Biochemist: Which surface does this nanobody cover on its target, a 4-oxalocrotonate tautomerase-like domain-containing protein from Alteromonadaceae?

Target: MPIVKFHLADKDISDDQIESVIEQATQIYAEVLDSPVERIRVFVDLHAPNLIGVGGKLVSKGGKNAPFFEFIVMKGRTLAQRQAIAEQFTAMLAATLNVDRAEIRGNCYTVEPENWSIAGSLASEIRKAEIEARANAAS

Starting nanobody: EVQLVESGGGLVQAGGSLRLSCVASGIDESLGAMAWYRQPPGNERDWVATILRKGILYADSVKGRFTVSRDNAKNTLYLQMNSLEPEDTATYYCWDIKNNIWGQGTLVTVSS

The predicted pose of the binder on its target:
């Protein structure tokens, strides 16, 4: 269940740019992971510019605009997939927010199925039932 | 197996135009997420554009001058390059993002 959070400065950013980040991140995720769009969650956290420091300089005092993102995927996604997501999220942020791509950072978290909840059930249990159903159909 | 072949590169004077093609073979249905990258001589590979099913993203250095399109019937990705500048000189690559497949590249040289 792909989830991403974008940490952005609340400075010189429009509602249209935020919507574009959400829409494009959803499409990047869906296409790279072959994931249904309805499973994807994108969160945008806007931070006050006086609460962000880059190189020890506040954004409110001329510090660089340096977006940061954290994305979560289920364990088993390949390094190539994780790399493509990180690259395309970076390209999208740079293009949409007019920021220097060299300032953008991101982190990928992988989650074990037994630690992931879907409607109150663990993904490891959902997979287990699917495997059992497949085995029973063969008998 | 997916294979990508770029073509359409060449020598052009500054202010000129070129259209690059990237033909995909081994595709079951239609092209998914694709991108154009370029590698200037002696430099690292730079992102140019990404085409998704519902959107296109461009690097700032090419916005308004380059246009990406696709022809799904021909499994072909296009890069229309207008108002070319000497700094656009590079080998241009297409990338199938999902399959992690790169083409061999096509050289574009822009003379002053």
């Amino acid at each position: 269940m792909p989830i991403v959070k974008f940490h952005l400065a609340d400075k010189d950013i429009s509602d249209d740019q935020i919507e574009s980040v959400i829409e494009q991140a959803t499409q990047i995720y869906a296409e790279v992971l072959d994931s249904p769009v309805e499973r994807i969650r994108v969160f945008v956290d806007l931070h006050a510019p006086n609460l962000i420091g880059v190189g020890g300089k506040l954004v409110s005092k001329g510090g660089k605009n340096a977006p940061f993102f954290e994305f979560i995927v289920m364990k088993g996604r390949t390094l190539a997939q994780r790399q493509a997501i990180a690259e395309q999220f970076t390209a999208m942020l740079a293009a949409t927010l007019n920021v220097d791509r060299a300032e953008i950072r991101g982190n990928c978290y992988t989650v074990e199925p037994e630690n992931w909840s879907i409607a109150g059930s663990l993904a490891s249990e959902i997979r287990k039932a699917e495997i059992e159903a497949r085995a029973n159909a063969a008998s | 197996e997916v294979q990508l072949v770029e073509s359409g590169g060449g020598l052009v004077q500054a202010g000129g135009s070129l259209r690059l093609s990237c033909v995909a073979s081994g595709i079951d249905e239609s092209l998914g997420a694709m991108a154009w990258y370029r590698q200037p001589p002696g430099n690292e590979r730079d992102w140019v554009a990404t085409i998704l099913r519902k959107g296109i993203l461009y690097a700032d250095s090419v916005k308004g001058r380059f246009t990406v399109s696709r022809d799904n019937a021909k499994n072909t990705l296009y890069l229309q390059m207008n108002s070319l500048e000497p700094e656009d000189t590079a080998t241009y690559y297409c990338w199938d993002i999902k399959n992690n497949i790169w083409g061999q590249g096509t050289l574009v040289t822009v003379s002053s």

Structural biologist: A mostly helical face, around target Gln24 to Asp34 and Ala80 to Ala95. Numbering runs sequentially along each chain, without an antibody scheme. All structures and binding effects here are computed, not measured.

Biochemist: We begin with Asn100Leu in CDR3, where asparagine grazes target Ala80. Does it make the association less stable?

Structural biologist: No, predicted stability rises, making this the baseline for further substitutions. Leucine rests against target Ala80 and Gln81, probably burying more nonpolar surface, while CDR2 contacts shift.

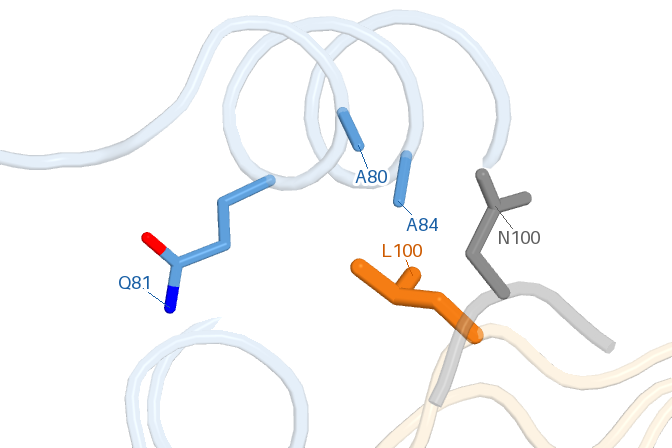
Asn100Leu beside target Ala80, Gln81 and Ala84, with the old side chain gray, the new orange and target residues blue. Each close-up shows one of several predicted models, with close polar atoms joined by dashes; only those that persist from model to model count as bonds in the text.

Biochemist: In CDR2, Thr50 hydrogen-bonds to target Gln88, and Leu52 contacts target Gln24, Gln27 and Ile28. Is binding lost with Thr50Ile+Leu52Ile?

Structural biologist: Yes, predicted binding declines sharply. No reliable pose emerges to explain it, though isoleucine cannot make threonine's side-chain hydrogen bond.

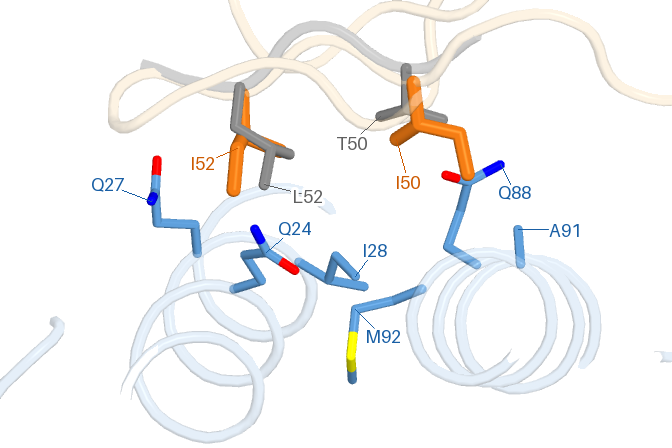
Thr50Ile+Leu52Ile overlaid on the baseline pose, near target Gln24, Ile28 and Gln88.

Biochemist: CDR1's Ala35 grazes target Gln88, and Leu100 meets target Ala80 and Gln81. How would you categorise Ala35Arg+Leu100Arg?

Structural biologist: Strongly affinity-reducing, by prediction. The model cannot place this variant confidently; perhaps long, charged side chains don't fit here.

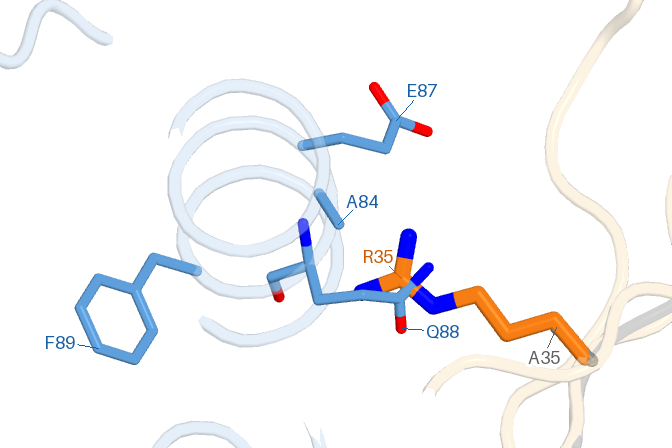
Ala35Arg overlaid on the baseline pose, near target Glu87 and Gln88.

Biochemist: Ala33 touches target Glu31, with a backbone hydrogen bond, and Ile97 touches target Gln88. Is Ala33Leu+Ile97Val worse than the baseline?

Structural biologist: No, it is predicted to bind better and becomes the baseline. Leu33 reaches target Ile28 as well as Glu31, and Val97 retains the Gln88 contact. Added hydrophobic contact may outweigh losing that hydrogen bond and Lys98's salt bridge to target Asp34, but neither substitution is isolated.

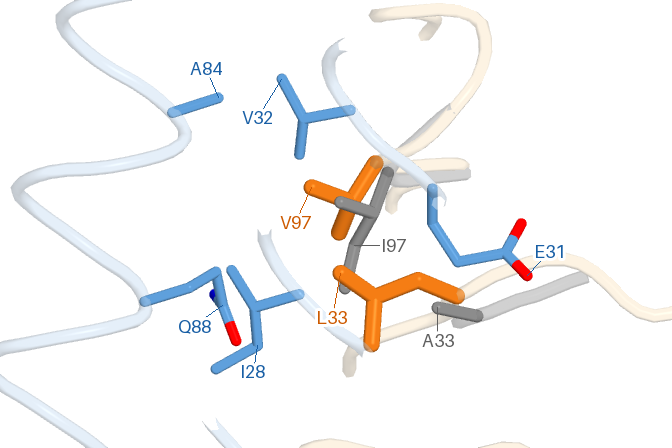
Ala33Leu+Ile97Val near target Ile28, Glu31 and Gln88.

Biochemist: Leu33 has those contacts, and CDR2's Leu57 lies against target Gln24, Met92 and Ala95. Does binding survive Leu33Ala+Leu57His intact?

Structural biologist: No, modelled binding weakens greatly, with no dependable pose. Removing both leucines plausibly strips away hydrophobic packing.

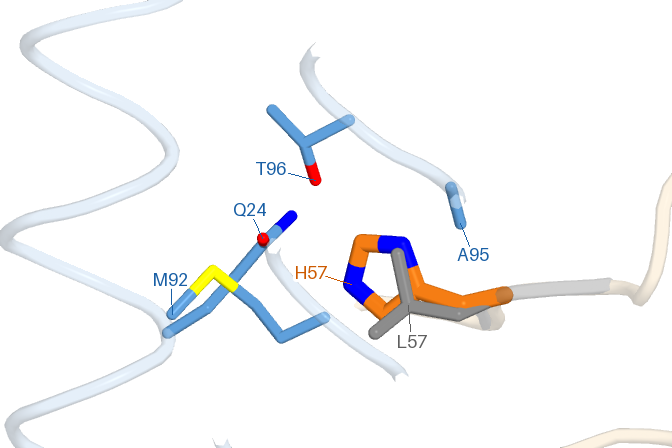
Leu57His overlaid on the baseline pose, near target Gln24, Met92 and Ala95.

Biochemist: Does Leu33Phe, replacing the leucine against target Ile28 and Glu31, destabilise the association?

Structural biologist: Yes, predicted stability falls, although phenylalanine also reaches target Val32 and Gln88. Lys98 trades contact with target Glu31 for the Asp34 salt bridge. The ring may be too bulky to sit comfortably.

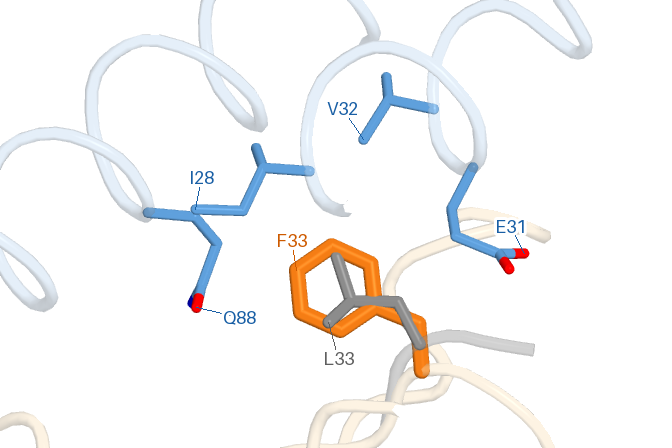
Leu33Phe among target Ile28, Glu31, Val32 and Gln88.

Biochemist: Leu52 now touches target Gln24 and Gln27, and Lys54 makes a backbone hydrogen bond with the latter. Is binding lost with Leu52Asn+Lys54His?

Structural biologist: Yes, a steep decline is predicted. Asn52 loses target Gln24, while His54 contacts target Glu23 and Gln27 without the hydrogen bond. Either loss could matter.

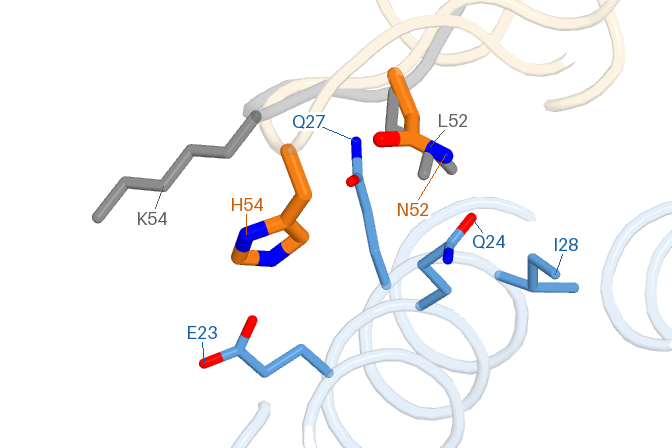
Leu52Asn+Lys54His near target Glu23, Gln24 and Gln27.

Biochemist: CDR1's Glu29 has no persistent target contact. How does Glu29Asp classify?

Structural biologist: Affinity-neutral in the prediction, so the baseline stays. Aspartate makes no lasting contact either, which probably explains it.

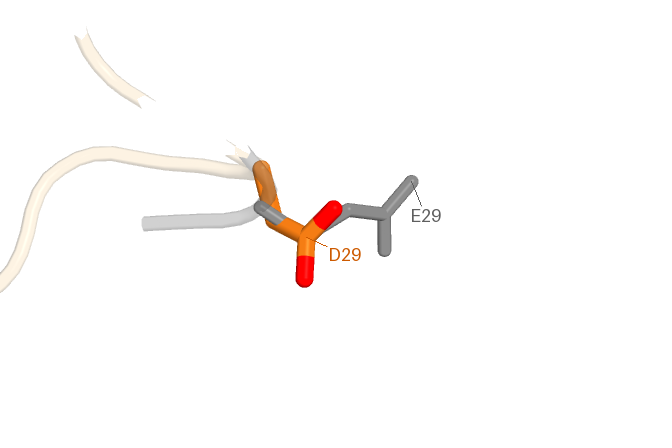
Glu29Asp, with no target residue close enough to draw.

Biochemist: Ile56 lacks a steady partner, while Leu57 meets target Gln24, Met92 and Ala95. Is Ile56Thr+Leu57Phe a worse binder?

Structural biologist: No, it is predicted to be better and becomes the baseline. Thr56 only brushes target Gln24. Phe57 keeps leucine's partners and adds target Ala91, suggesting the ring fills this hydrophobic patch better. Arg53 also gains contact with target Glu31, and Lys98 regains its salt bridge. This round cannot separate the two substitutions.

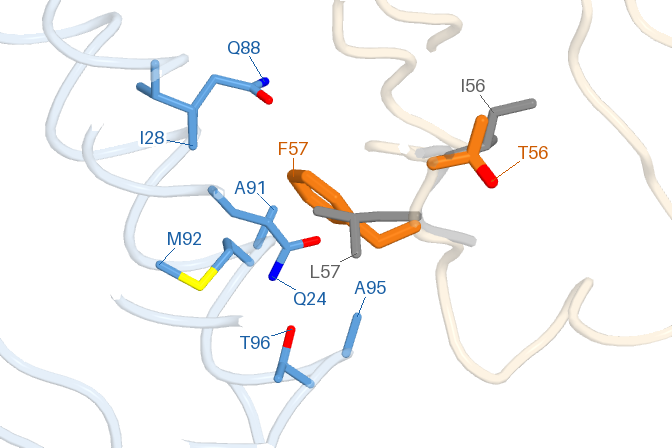
Ile56Thr+Leu57Phe near target Gln24, Ala91, Met92 and Ala95.

Biochemist: With Glu29 unengaged and Thr56 brushing target Gln24, does binding survive Glu29Gly+Thr56Ala?

Structural biologist: Yes, predicted binding is about the same, and the baseline stays. Neither new residue holds a target contact, so both original side chains seem dispensable.

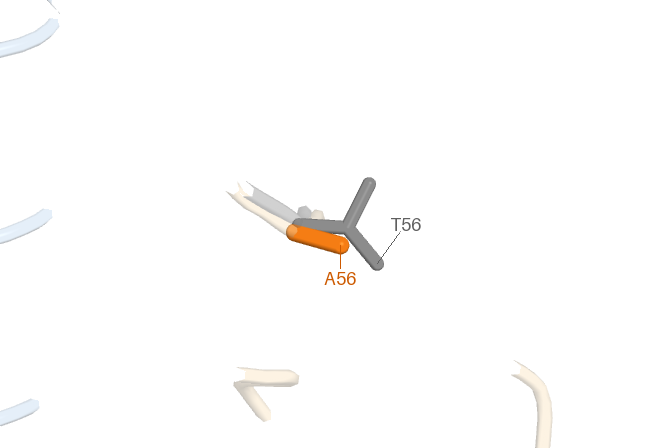
Thr56Ala, with no target residue within drawing range.

Biochemist: Phe57 covers target Gln24, Ala91, Met92 and Ala95. Does Phe57Gln make the association less stable?

Structural biologist: Yes, far less stable in the model. Glutamine hydrogen-bonds to target Gln24 but abandons Ala91 and Met92, and binder Lys54 and Lys63 lose hydrogen bonds. A polar bond apparently cannot replace the ring's packing.

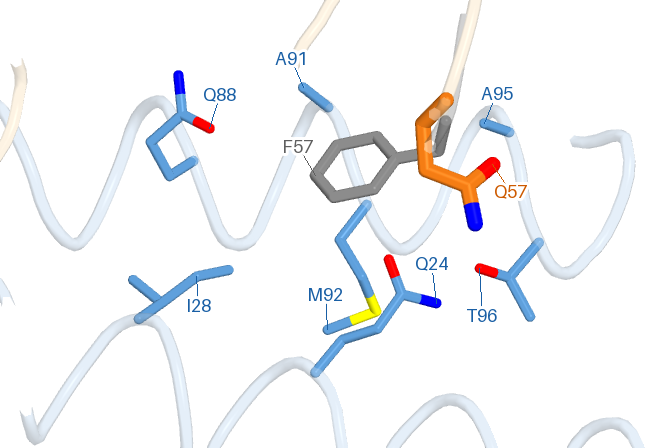
Phe57Gln near target Gln24, Ala91, Met92 and Ala95.

Biochemist: Leu52 contacts target Gln24 and Gln27; Arg53 has a backbone hydrogen bond with target Gln27 and a salt bridge to Glu31. Is binding lost with Leu52Thr+Arg53Asn?

Structural biologist: Yes, predicted binding declines. Thr52 hydrogen-bonds to target Gln24, but Asn53 hardly reaches arginine's partners. Losing the salt bridges from both Arg53 and Lys98 may contribute.

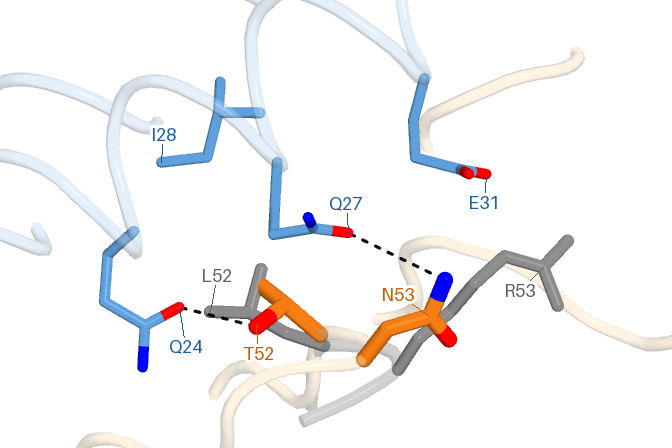
Leu52Thr+Arg53Asn near target Gln24, Gln27 and Glu31.

Biochemist: Thr56 just skims target Gln24. Which category fits Thr56Ser?

Structural biologist: Affinity-neutral, as computed, so threonine stays. Serine skims the same residue, suggesting the methyl group adds little.

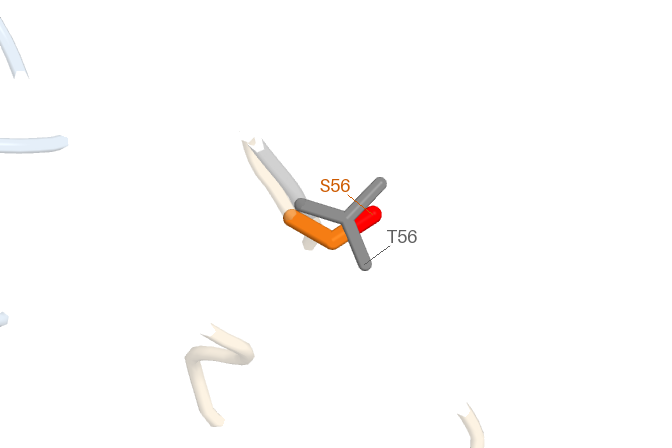
Thr56Ser, with no target residue near enough to show.

Biochemist: Lys54 has its backbone hydrogen bond with target Gln27. Is Lys54Arg worse than the baseline?

Structural biologist: No, predicted binding is equivalent, and lysine stays. Arginine keeps that bond and adds a salt bridge to target Glu23, perhaps too exposed to water to help.

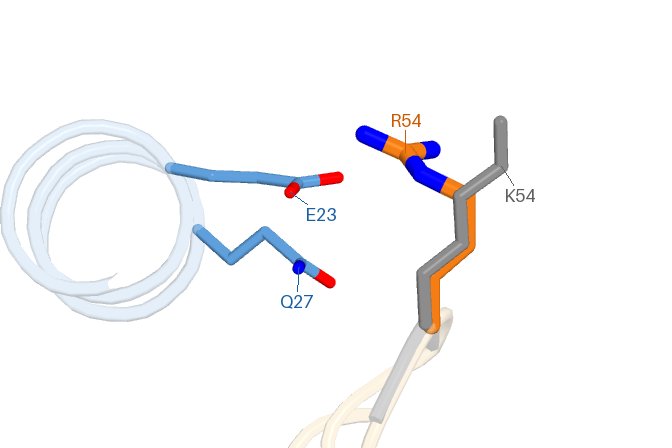
Lys54Arg beside target Glu23 and Gln27.

Biochemist: Ala35 grazes target Gln88, and Phe57 covers the patch around target Met92. Does binding survive Ala35Leu+Phe57Leu intact?

Structural biologist: No, it is predicted to weaken greatly. Leu57 keeps target Ala91 and Met92 but loses Gln24 and Ala95. Leu35 presses against target Gln88, which loses its hydrogen bond with binder Tyr37. One site may be crowded and the other underfilled.

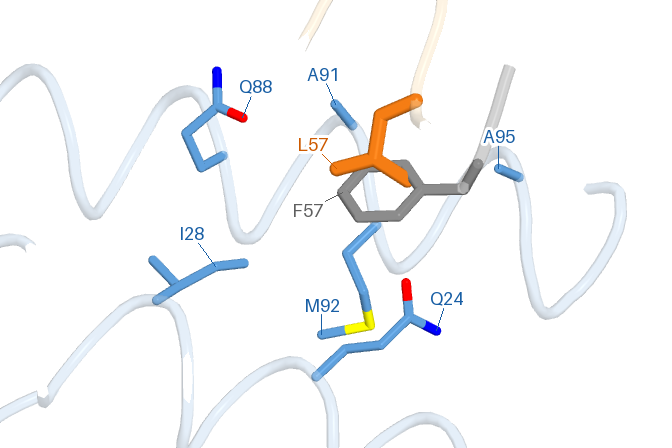
Phe57Leu near target Gln24, Ala91, Met92 and Ala95.

Biochemist: Phe57 occupies that patch, while Lys98 touches target Glu31 and pairs with Asp34. Does Phe57Tyr+Lys98Asn destabilise the association?

Structural biologist: Yes, severely in the prediction, leaving no trustworthy pose. Burying a hydroxyl, removing a positive charge, or both could be responsible.

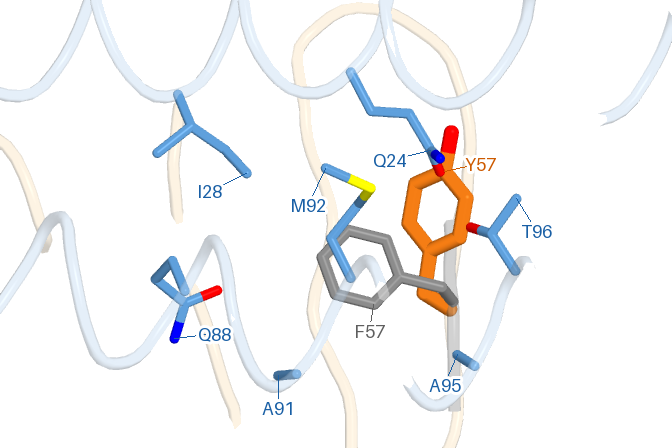
Phe57Tyr overlaid on the baseline pose, near target Gln24, Ala91 and Met92.

Biochemist: Is binding lost with Leu52Pro+Phe57Tyr, replacing the leucine against target Gln24 and Gln27 and that same ring?

Structural biologist: Yes, modelled binding drops steeply. Pro52 scarcely reaches those glutamines, while Tyr57 hydrogen-bonds to target Gln24 but leaves Ala91 and Met92. Proline may distort CDR2, and the hydroxyl may displace the ring.

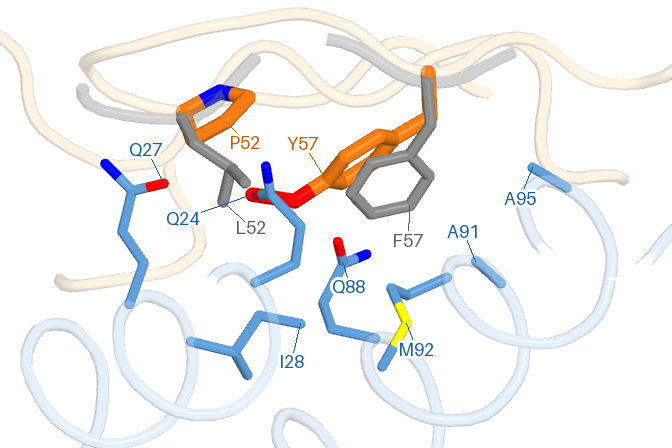
Leu52Pro+Phe57Tyr near target Gln24, Gln27, Ala91 and Met92.

Biochemist: Arg53 pairs with target Glu31, and both it and Lys54 make backbone hydrogen bonds with target Gln27. How would you categorise Arg53Asn+Lys54Thr?

Structural biologist: Strongly affinity-reducing, by prediction. Those bonds give way to glancing contacts, and Lys98 loses its salt bridge. The loop probably loses its polar anchoring.

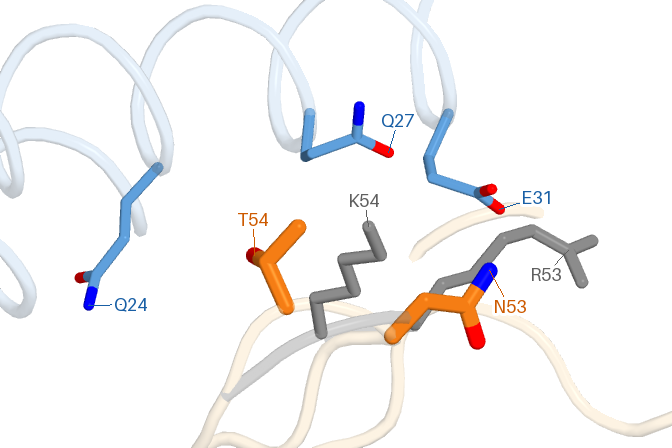
Arg53Asn+Lys54Thr near target Gln24, Gln27 and Glu31.

Biochemist: Which design comes out best overall?

Structural biologist: The one carrying Ala33Leu+Ile56Thr+Leu57Phe+Ile97Val+Asn100Leu. It is predicted to bind far better than the start, with a confidently modelled interface.

Its sequence: EVQLVESGGGLVQAGGSLRLSCVASGIDESLGLMAWYRQPPGNERDWVATILRKGTFYADSVKGRFTVSRDNAKNTLYLQMNSLEPEDTATYYCWDVKNLIWGQGTLVTVSS

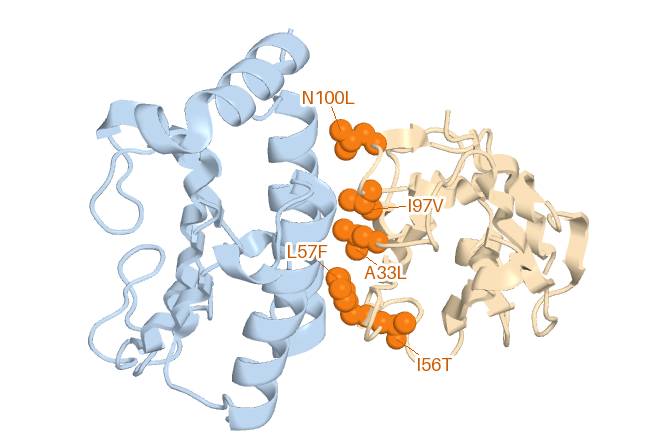
The whole final complex, target pale blue and binder pale orange, with side chains that differ from the start as orange spheres.

Biochemist: So what does this target want from a binder?

Structural biologist: The predictions favor well-fitted hydrophobic side chains: Phe57 over target Ala91, Met92 and Ala95, Leu33 against target Ile28, Leu52 along target Gln24 and Gln27, and Leu100 at target Ala80. Framework Trp47 adds packing, though it is never varied.

Around these, they favor keeping Arg53 and Lys98 positive opposite target Glu31 and Asp34, CDR2's backbone bonds with target Gln27, and the hydroxyls of Tyr37 and Thr50 at target Gln88. Much of that evidence comes from contacts or paired substitutions. Binder positions 29 and 56 tolerate the changes tried, and 54 accepts arginine.

They disfavor polar replacements at binder position 57, phenylalanine at 33 and, less certainly, bulk at 35 or replacing Leu52. An extra contact alone does not ensure better predicted binding.